Designing an antibody Fv against a DUF4258 protein

The binder covers a mixed surface on a DUF4258 domain-containing protein from Campylobacterota: a helical stretch rich in charged and polar side chains, strands bearing tyrosines, and the neighboring loops. The structures here are computed, and every gain or loss of binding comes from a model's assessment of the interface rather than from measurement.

Target sequence: MREAVYIGNIEWRQHALERMLQRGISRNEVKLAIQNGEILERYESDIPFPGALFFHFFTKTIHVVASFDEEEKRIYIITAYIPNNEYFDDDLKTRRRDEN

Starting Fv: VH: EVKLHQSGAELVNPGASVKISCKAPGYNFGLNEYEWVKQRPGHGLEWIGEITAADGLTNYNEKFKDKATFTADTSSNTAYMQLSSLTSDDSAVYYCAKRDGVYWGQGTTVTVSS VL: DIELTQSPSSMYASLGERVTITCKASQDVSGYLNWFQQKPGKSPKTLIYHATKLMDGVPSRFSGSGSGQDYSLIISSLEFEDMGIYYCLQSEALPFTFGGGTKLELK

Predicted complex (target, then binder):
Amino acid sequence: MREAVYIGNIEWRQHALERMLQRGISRNEVKLAIQNGEILERYESDIPFPGALFFHFFTKTIHVVASFDEEEKRIYIITAYIPNNEYFDDDLKTRRRDEN
Amino acid sequence: EVKLHQSGAELVNPGASVKISCKAPGYNFGLNEYEWVKQRPGHGLEWIGEITAADGLTNYNEKFKDKATFTADTSSNTAYMQLSSLTSDDSAVYYCAKRDGVYWGQGTTVTVSS
Amino acid sequence: DIELTQSPSSMYASLGERVTITCKASQDVSGYLNWFQQKPGKSPKTLIYHATKLMDGVPSRFSGSGSGQDYSLIISSLEFEDMGIYYCLQSEALPFTFGGGTKLELK
């Protein structure tokens, strides 16, 4: 997956870009999260392709959910968002079991 | 096996509200967008909108903006759609779906008494 | 909004016949097009995702093709269990939109 970011093989669907714009997240921030970020969770049985949750901090913390087409060496952005304490603990990495 | 389980059929009065649930099993609830779809005979399928479970961001089809309200509850792995100010035009089968419409719930029939 | 036009709206076909259903988008949807089947009283069952990719457990007689604005669902040899209504769905852009459906009946 990280190699595909290096060669720029990321599929940017219009719908994904619209969601990123709504959240103030740039394409470069997403690339950095996949390339240099910490993998928090792996989804080996997801379809159409296996995926992962990435954590990255630069000027702000972001989460990126991406899947990887191993055959074509292509990354699909499922979603990208700014995590908050409603769904994650203070480290913004660990899921909260009980909200609030 | 990814199954979405929706709440049961509703028979409601005009002007009331109804809240439909969509329970997703498994550990990845917070990683998905959940789509809501309306199906009526003669009107086909209509996308109502979506919610991102992780942060609650919603996108509504403009046609349903004043009709539907989405919420998500990470503690119960459940997405909700509330339909307000019900009329006979709201009588339909409502589906939740995830992964851009790849996985579908079983549907919830809402009948608004006339 | 991206309009999806399915053709035909209904058809009769014989067992063993090759069936082709088309979906034309008003704009390029870049392969973000799914095909699903719905039987009376049942929920949708996805057959094809991302234009050409077969869902696990769907018979290999089903295939998808196309790109850009023009997509097809193909049943290579019709079986009795294939009766129902077939829909396309685009997920390239919001709002997501559906084709009008194709009702497939046996002769």
């Amino acid at each position: 997956m990280r190699e595909a970011v290096y060669i720029g093989n990321i599929e940017w669907r219009q719908h994904a870009l619209e969601r990123m714009l709504q959240r103030g997240i740039s394409r470069n921030e997403v690339k950095l999260a996949i390339q240099n970020g910490e993998i928090l969770e792996r989804y080996e049985s997801d379809i159409p392709f296996p995926g992962a949750l990435f954590f990255h901090f630069f000027t702000k913390t972001i989460h990126v959910v991406a899947s990887f087409d191993e055959e074509e060496k292509r990354i699909y952005i499922i979603t990208a968002y700014i995590p908050n304490n409603e769904y994650f603990d203070d480290d913004l990495k660990t899921r909260r079991r009980d909200e609030n | 096996e990814v199954k979405l389980h929706q709440s049961g059929a509703e028979l409601v009065n005009p002007g009331a509200s109804v809240k439909i649930s969509c329970k997703a099993p498994g550990y990845n609830f917070g990683l998905n967008e959940y789509e809501w779809v309306k199906q009526r005979p003669g009107h086909g399928l209509e996308w109502i909108g979506e919610i991102t479970a992780a942060d609650g961001l919603t996108n509504y089809n403009e046609k349903f903006k004043d009709k539907a309200t989405f919420t998500a509850d990470t503690s119960s792995n459940t997405a909700y759609m509330q339909l307000s100010s019900l009329t006979s035009d709201d009588s339909a089968v409502y589906y939740c779906a995830k992964r851009d419409g790849v996985y579908w719930g079983q549907g919830t029939t809402v009948t608004v008494s006339s | 909004d991206i309009e999806l036009t399915q053709s035909p709206s209904s058809m009769y076909a014989s067992l063993g016949e090759r069936v082709t259903i088309t979906c034309k988008a008003s704009q390029d949807v870049s392969g973000y097009l799914n095909w699903f089947q719905q039987k009376p009283g049942k929920s949708p069952k996805t057959l094809i995702y991302h234009a050409t990719k077969l869902m696990d457990g769907v018979p290999s007689r089903f295939s998808g093709s196309g790109s850009g604005q023009d997509y097809s669902l193909i049943i290579s040899s019709l079986e009795f269990e294939d009766m129902g209504i077939y829909y396309c769905l685009q997920s390239e852009a919001l709002p997501f939109t559906f084709g009008g459906g194709t009702k497939l009946e046996l002769k």

Binder residues carry VH or VL and are numbered sequentially along each chain, not by an antibody scheme; unprefixed residues belong to the target. Each mutant is compared with the parent sequence, the best design so far.

Would ordering VH Y27E/VL Y32K give a better binder? No, a worse one is predicted. In the parent, VH Y27 rests against Y43, while VL Y32 lies on E11 and R13 and hydrogen-bonds to E11. Both rings give way to flexible, charged side chains, but the mutant cannot be placed reliably, so its contacts offer no explanation.

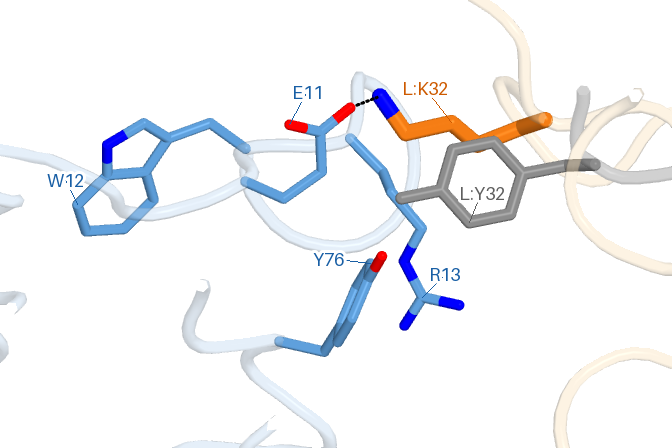
VL Y32K is shown near E11, R13 and Y76, with the old side chain gray, the new one orange and target residues blue. In every panel, a dashed line is a polar contact in that particular model; the text follows the consensus of the predictions, so the two can differ.

Does binding survive VH Y27N/VH E50D intact? No, it is predicted to weaken. Besides the ring against Y43, this alters VH E50, which hydrogen-bonds to H15 and forms a salt bridge with R19. The shorter aspartate may not reach them, though the modelled complex is too uncertain to tell.

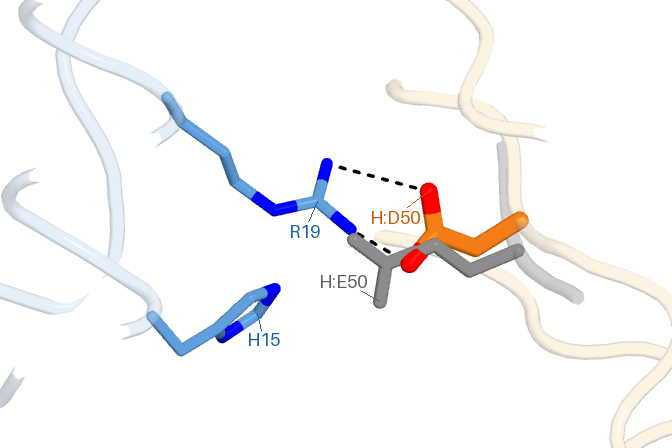
VH E50D is shown with H15 and R19.

If VH L31K/VL E92D were the only difference from the parent, would binding remain the same? Yes, about the same in the model. VH K31 keeps the leucine's contact with Y43 and trades V65 for a salt bridge to D46. VL D92 loses its packing on Q14 but retains the backbone hydrogen bond to H15. Gains and losses may cancel, and the parent stays.

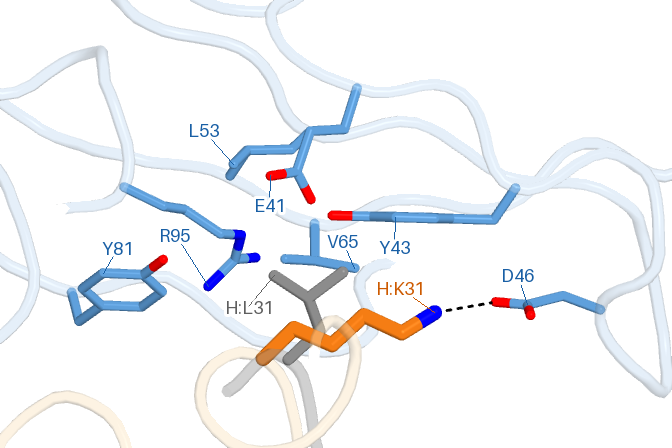
VH L31K is shown with Y43, D46 and V65.

How does VH F29Y/VH G30N alter the interaction? It is predicted to enhance it. VH F29 has no stable target contact, and the tyrosine only grazes D46. VH G30 merely brushes R95, whereas asparagine supplies an amide that hydrogen-bonds to it. VH Y27 also engages R95, while VH L31 leaves Y43. The benefit may come from this resettling of CDR-H1, and both changes enter the parent sequence.

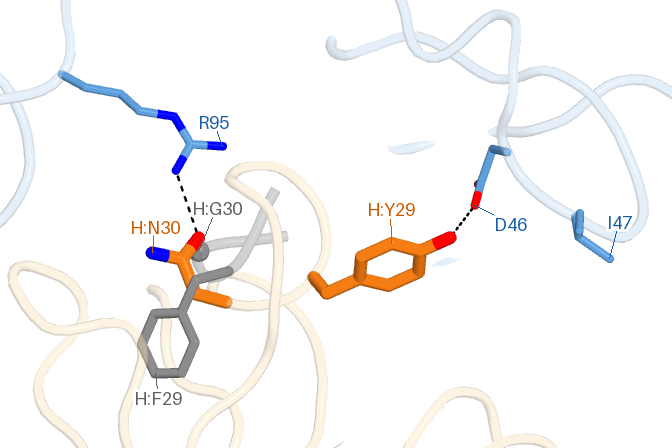
VH G30N and VH F29Y are shown with D46, I47 and R95.

Does VH E33Q/VL Y32H strengthen binding? No, predicted binding stays about the same. VH Q33 gives up the salt bridge to R19 but still lies against it and hydrogen-bonds to T79. VL H32 covers E11 and R13 as the tyrosine does, adding a hydrogen bond to E11. The charge at VH 33 seems dispensable in this pairing. Neither change is kept.

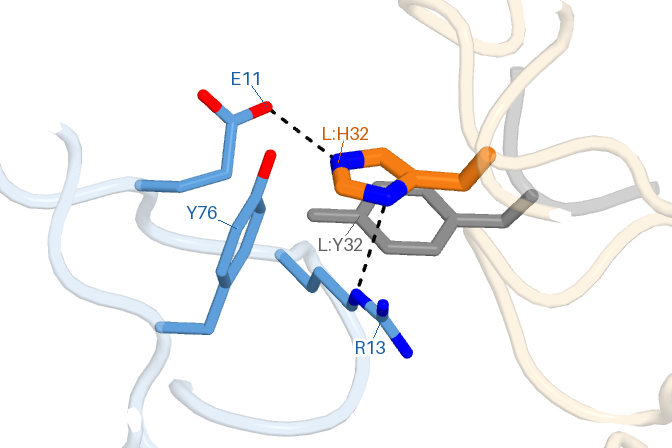
VL Y32H is shown with E11, R13 and Y76.

Would VH L31V/VH E33P be a better binder to order? No, the model expects a worse one. VH L31, now resting on F88 and R95, becomes a shorter valine that touches V65 instead. VH P33 still meets R19 but loses both the salt bridge and the hydrogen bond to T79. Glutamine preserved that hydrogen bond, so a polar side chain here may matter more than a charge.

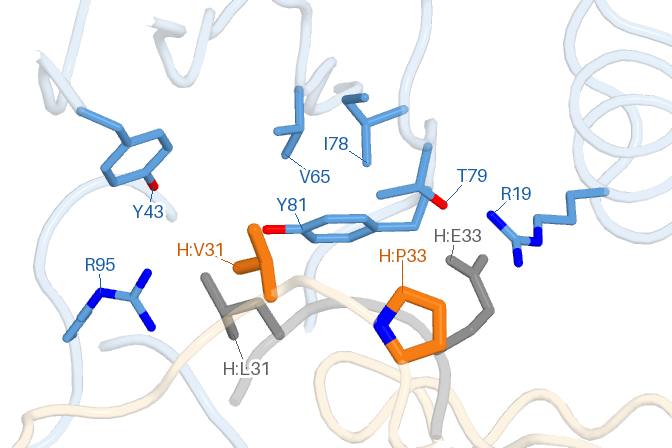
VH L31V and VH E33P are shown with R19, V65, T79 and R95.

Does binding come through VH Y29F/VH R99N intact? No, it is predicted to weaken sharply. VH Y29 only skims D46, but VH R99 forms a salt bridge with it and hydrogen-bonds to the I47 backbone. Asparagine lacks both the reach and the charge, making it the likelier cause, although no dependable model of the complex confirms this.

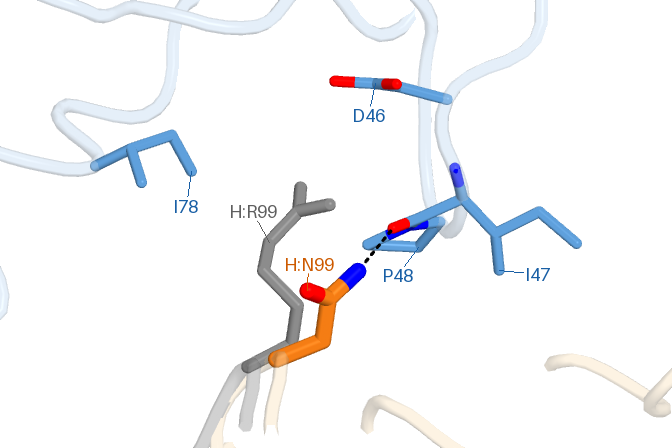
VH R99N is shown with D46, I47 and P48.

With VH T52D/VL E92Y as the only difference, would binding remain the same? No, it is expected to increase. VH T52 hydrogen-bonds to R23, whereas aspartate forms salt bridges with both R19 and R23. VL Y92 keeps the backbone bond to H15 and lays its ring on R13 and Q14. Meanwhile, VH N30 shifts from R95 to Y43 and D46. Both changes look well suited to this arginine-rich surface, and they are carried forward together.

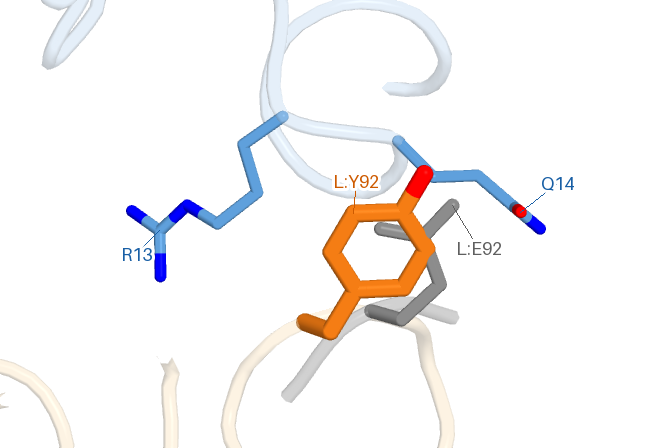
VL E92Y is shown with R13 and Q14.

What does VL Y32F/VL L94F do to the interaction? It greatly diminishes it in the prediction. VL F32 still covers E11 and R13 and adds Y76, while VL F94 extends beyond the leucine's partner, H15, to R19. However, VH E50 loses H15, and VH D52 loses its salt bridge to R19. The bulkier VL F94 may be crowding these polar contacts.

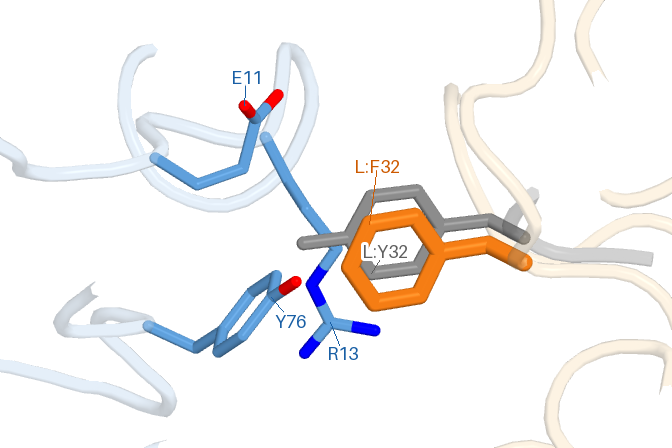
VL Y32F is shown with E11, R13 and Y76.

Does VH D52N/VL S91T strengthen binding? No, predicted binding gets much weaker. VL T91 keeps the serine's backbone bond to R13 and adds another hydrogen bond to it. Neutral VH N52 loses the salt bridges to R19 and R23 and makes only glancing contacts. VH E35 and VH D100 pair with R19 instead, but apparently cannot replace an acid at VH 52.

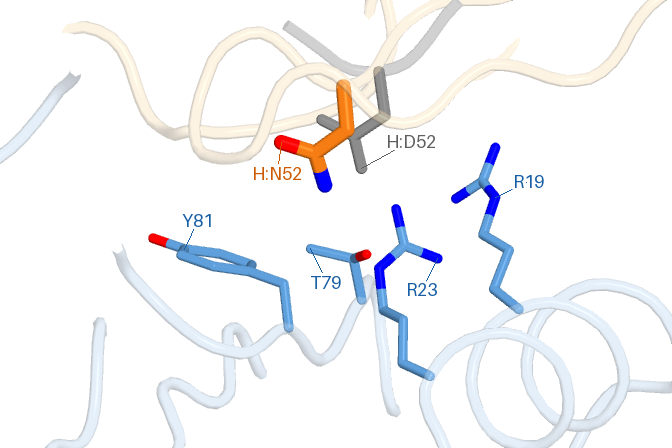
VH D52N is shown with R19, R23, T79 and Y81.

Would ordering VH D55V/VL Y92W give a better binder? No, a far worse one is predicted. VH V55 trades the salt bridge to R23 for packing on Y81. VL W92 still covers R13 and Q14 but loses the backbone bond to H15, and VH D52 lets go of R19. Extra hydrophobic surface seems a poor exchange for these polar links.

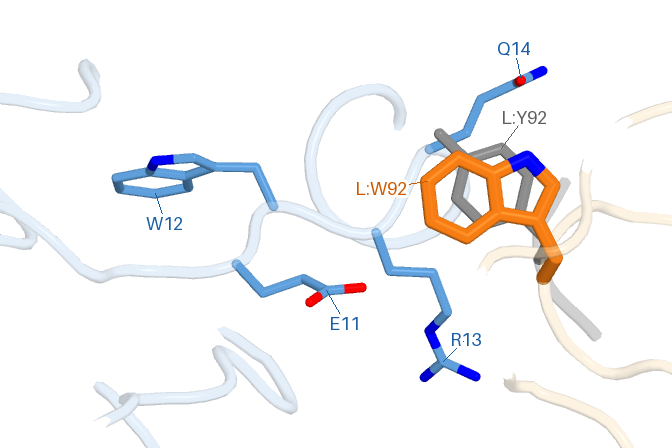
VL Y92W is shown with R13 and Q14.

Does binding survive VL Y32D/VL Y92H intact? No, it weakens in the model. VL D32 makes no lasting contact where the tyrosine covers E11 and R13, perhaps because it is short and shares the charge of E11. VL H92 keeps Q14 but loses R13 and the bond to H15. Neither position now covers R13, which plausibly explains the decline.

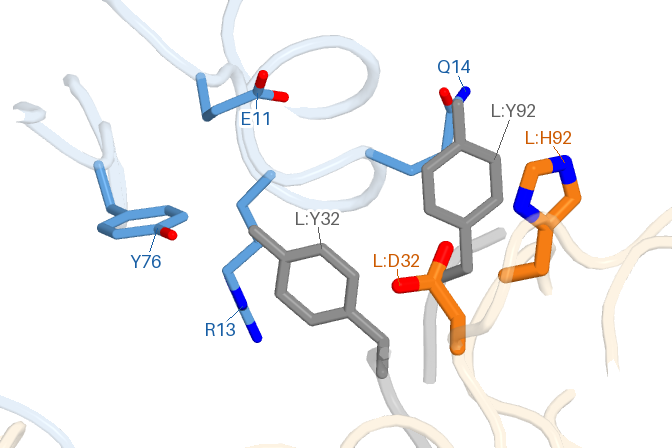
VL Y92H and VL Y32D are shown with E11, R13 and Q14.

If VH N30D/VL Y32L were the only difference, would binding remain the same? No, a large decrease is predicted. VH D30 stays on Y43 and gains a salt bridge to R95, but loses the hydrogen bond to D46, which an acid may repel. VL L32 retains R13 and loses E11. Either change could be responsible.

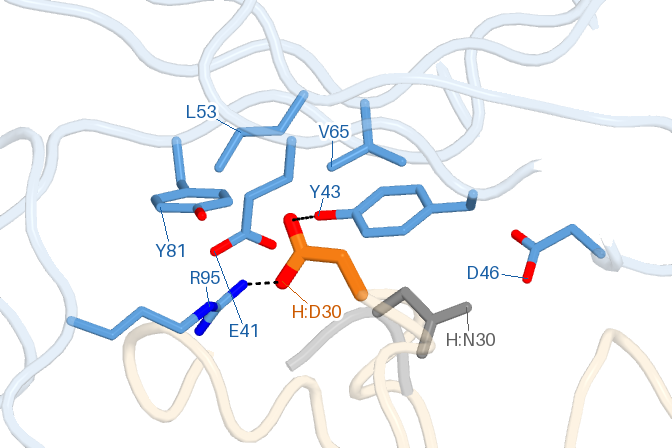
VH N30D is shown with Y43, D46 and R95.

How does VH D52T/VL Y92Q alter the interaction? It is predicted to diminish it. VH T52 again hydrogen-bonds to R23 and rests against it, but cannot form the aspartate's salt bridges. VL Q92 keeps Q14 and the backbone bond to H15, yet leaves R13. This supports the acid and the tyrosine as a pair without separating their effects.

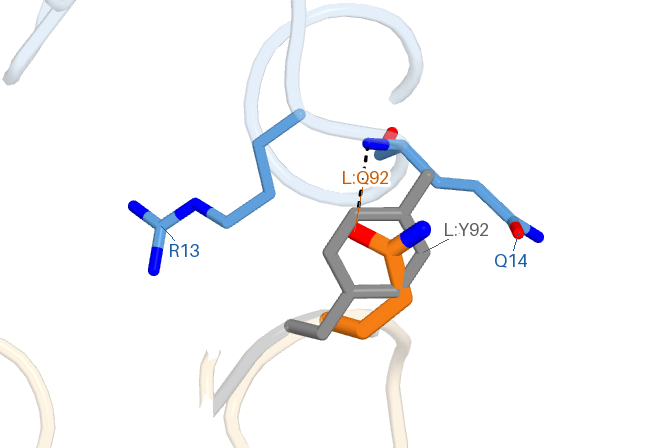
VL Y92Q is shown with R13 and Q14.

Does VH R99K/VL H50F strengthen binding? Yes, the model predicts stronger binding. VH K99 preserves the arginine's salt bridge to D46 and hydrogen bond to the I47 backbone, and also packs against I47. VL H50 touches only P48, whereas phenylalanine reaches P48, F49 and Y76, a largely nonpolar patch that probably suits its ring. Both changes are kept.

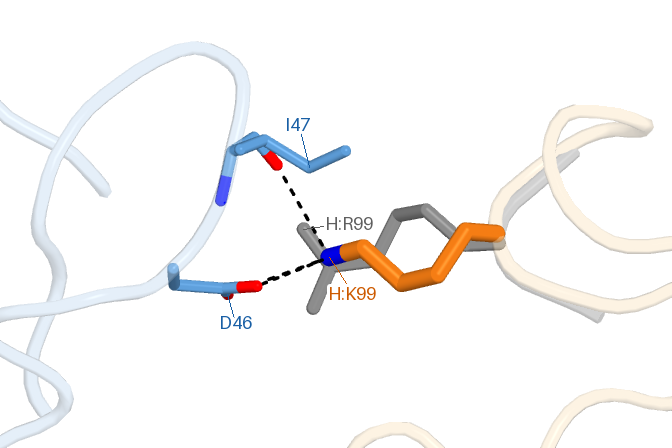
VH R99K is shown with D46 and I47.

This mutant is the best design overall, combining VH F29Y/G30N/T52D/R99K with VL H50F/E92Y. It is predicted to bind far better than the starting Fv, with moderate confidence in the modelled interface.

Final Fv: VH: EVKLHQSGAELVNPGASVKISCKAPGYNYNLNEYEWVKQRPGHGLEWIGEIDAADGLTNYNEKFKDKATFTADTSSNTAYMQLSSLTSDDSAVYYCAKKDGVYWGQGTTVTVSS VL: DIELTQSPSSMYASLGERVTITCKASQDVSGYLNWFQQKPGKSPKTLIYFATKLMDGVPSRFSGSGSGQDYSLIISSLEFEDMGIYYCLQSYALPFTFGGGTKLELK

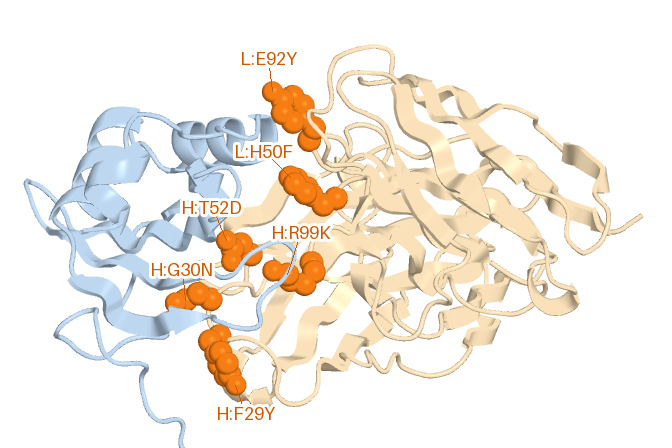
The whole final complex shows the target in pale blue, the binder in pale orange and side chains that differ from the start as orange spheres.

Because every mutant combines changes, preferences at single positions remain inferences. Against H15, R19 and R23, the predictions favor acids at VH 50, 52 and 55, with glutamate or glutamine at VH 33. The D46 to F49 loop favors a long, positive side chain at VH 99 and phenylalanine at VL 50. Around E11, R13 and Q14, they favor tyrosine or histidine at VL 32 and tyrosine at VL 92, with its backbone bond to H15 intact. Asparagine suits VH 30, where it finally rests on Y43 and V65.

The predictions argue against neutralizing VH 52, 55 or 99, putting proline at VH 33, enlarging VL 92 or 94, removing the rings at VH 27 or VL 32, and placing an acid at VH 30, close to D46.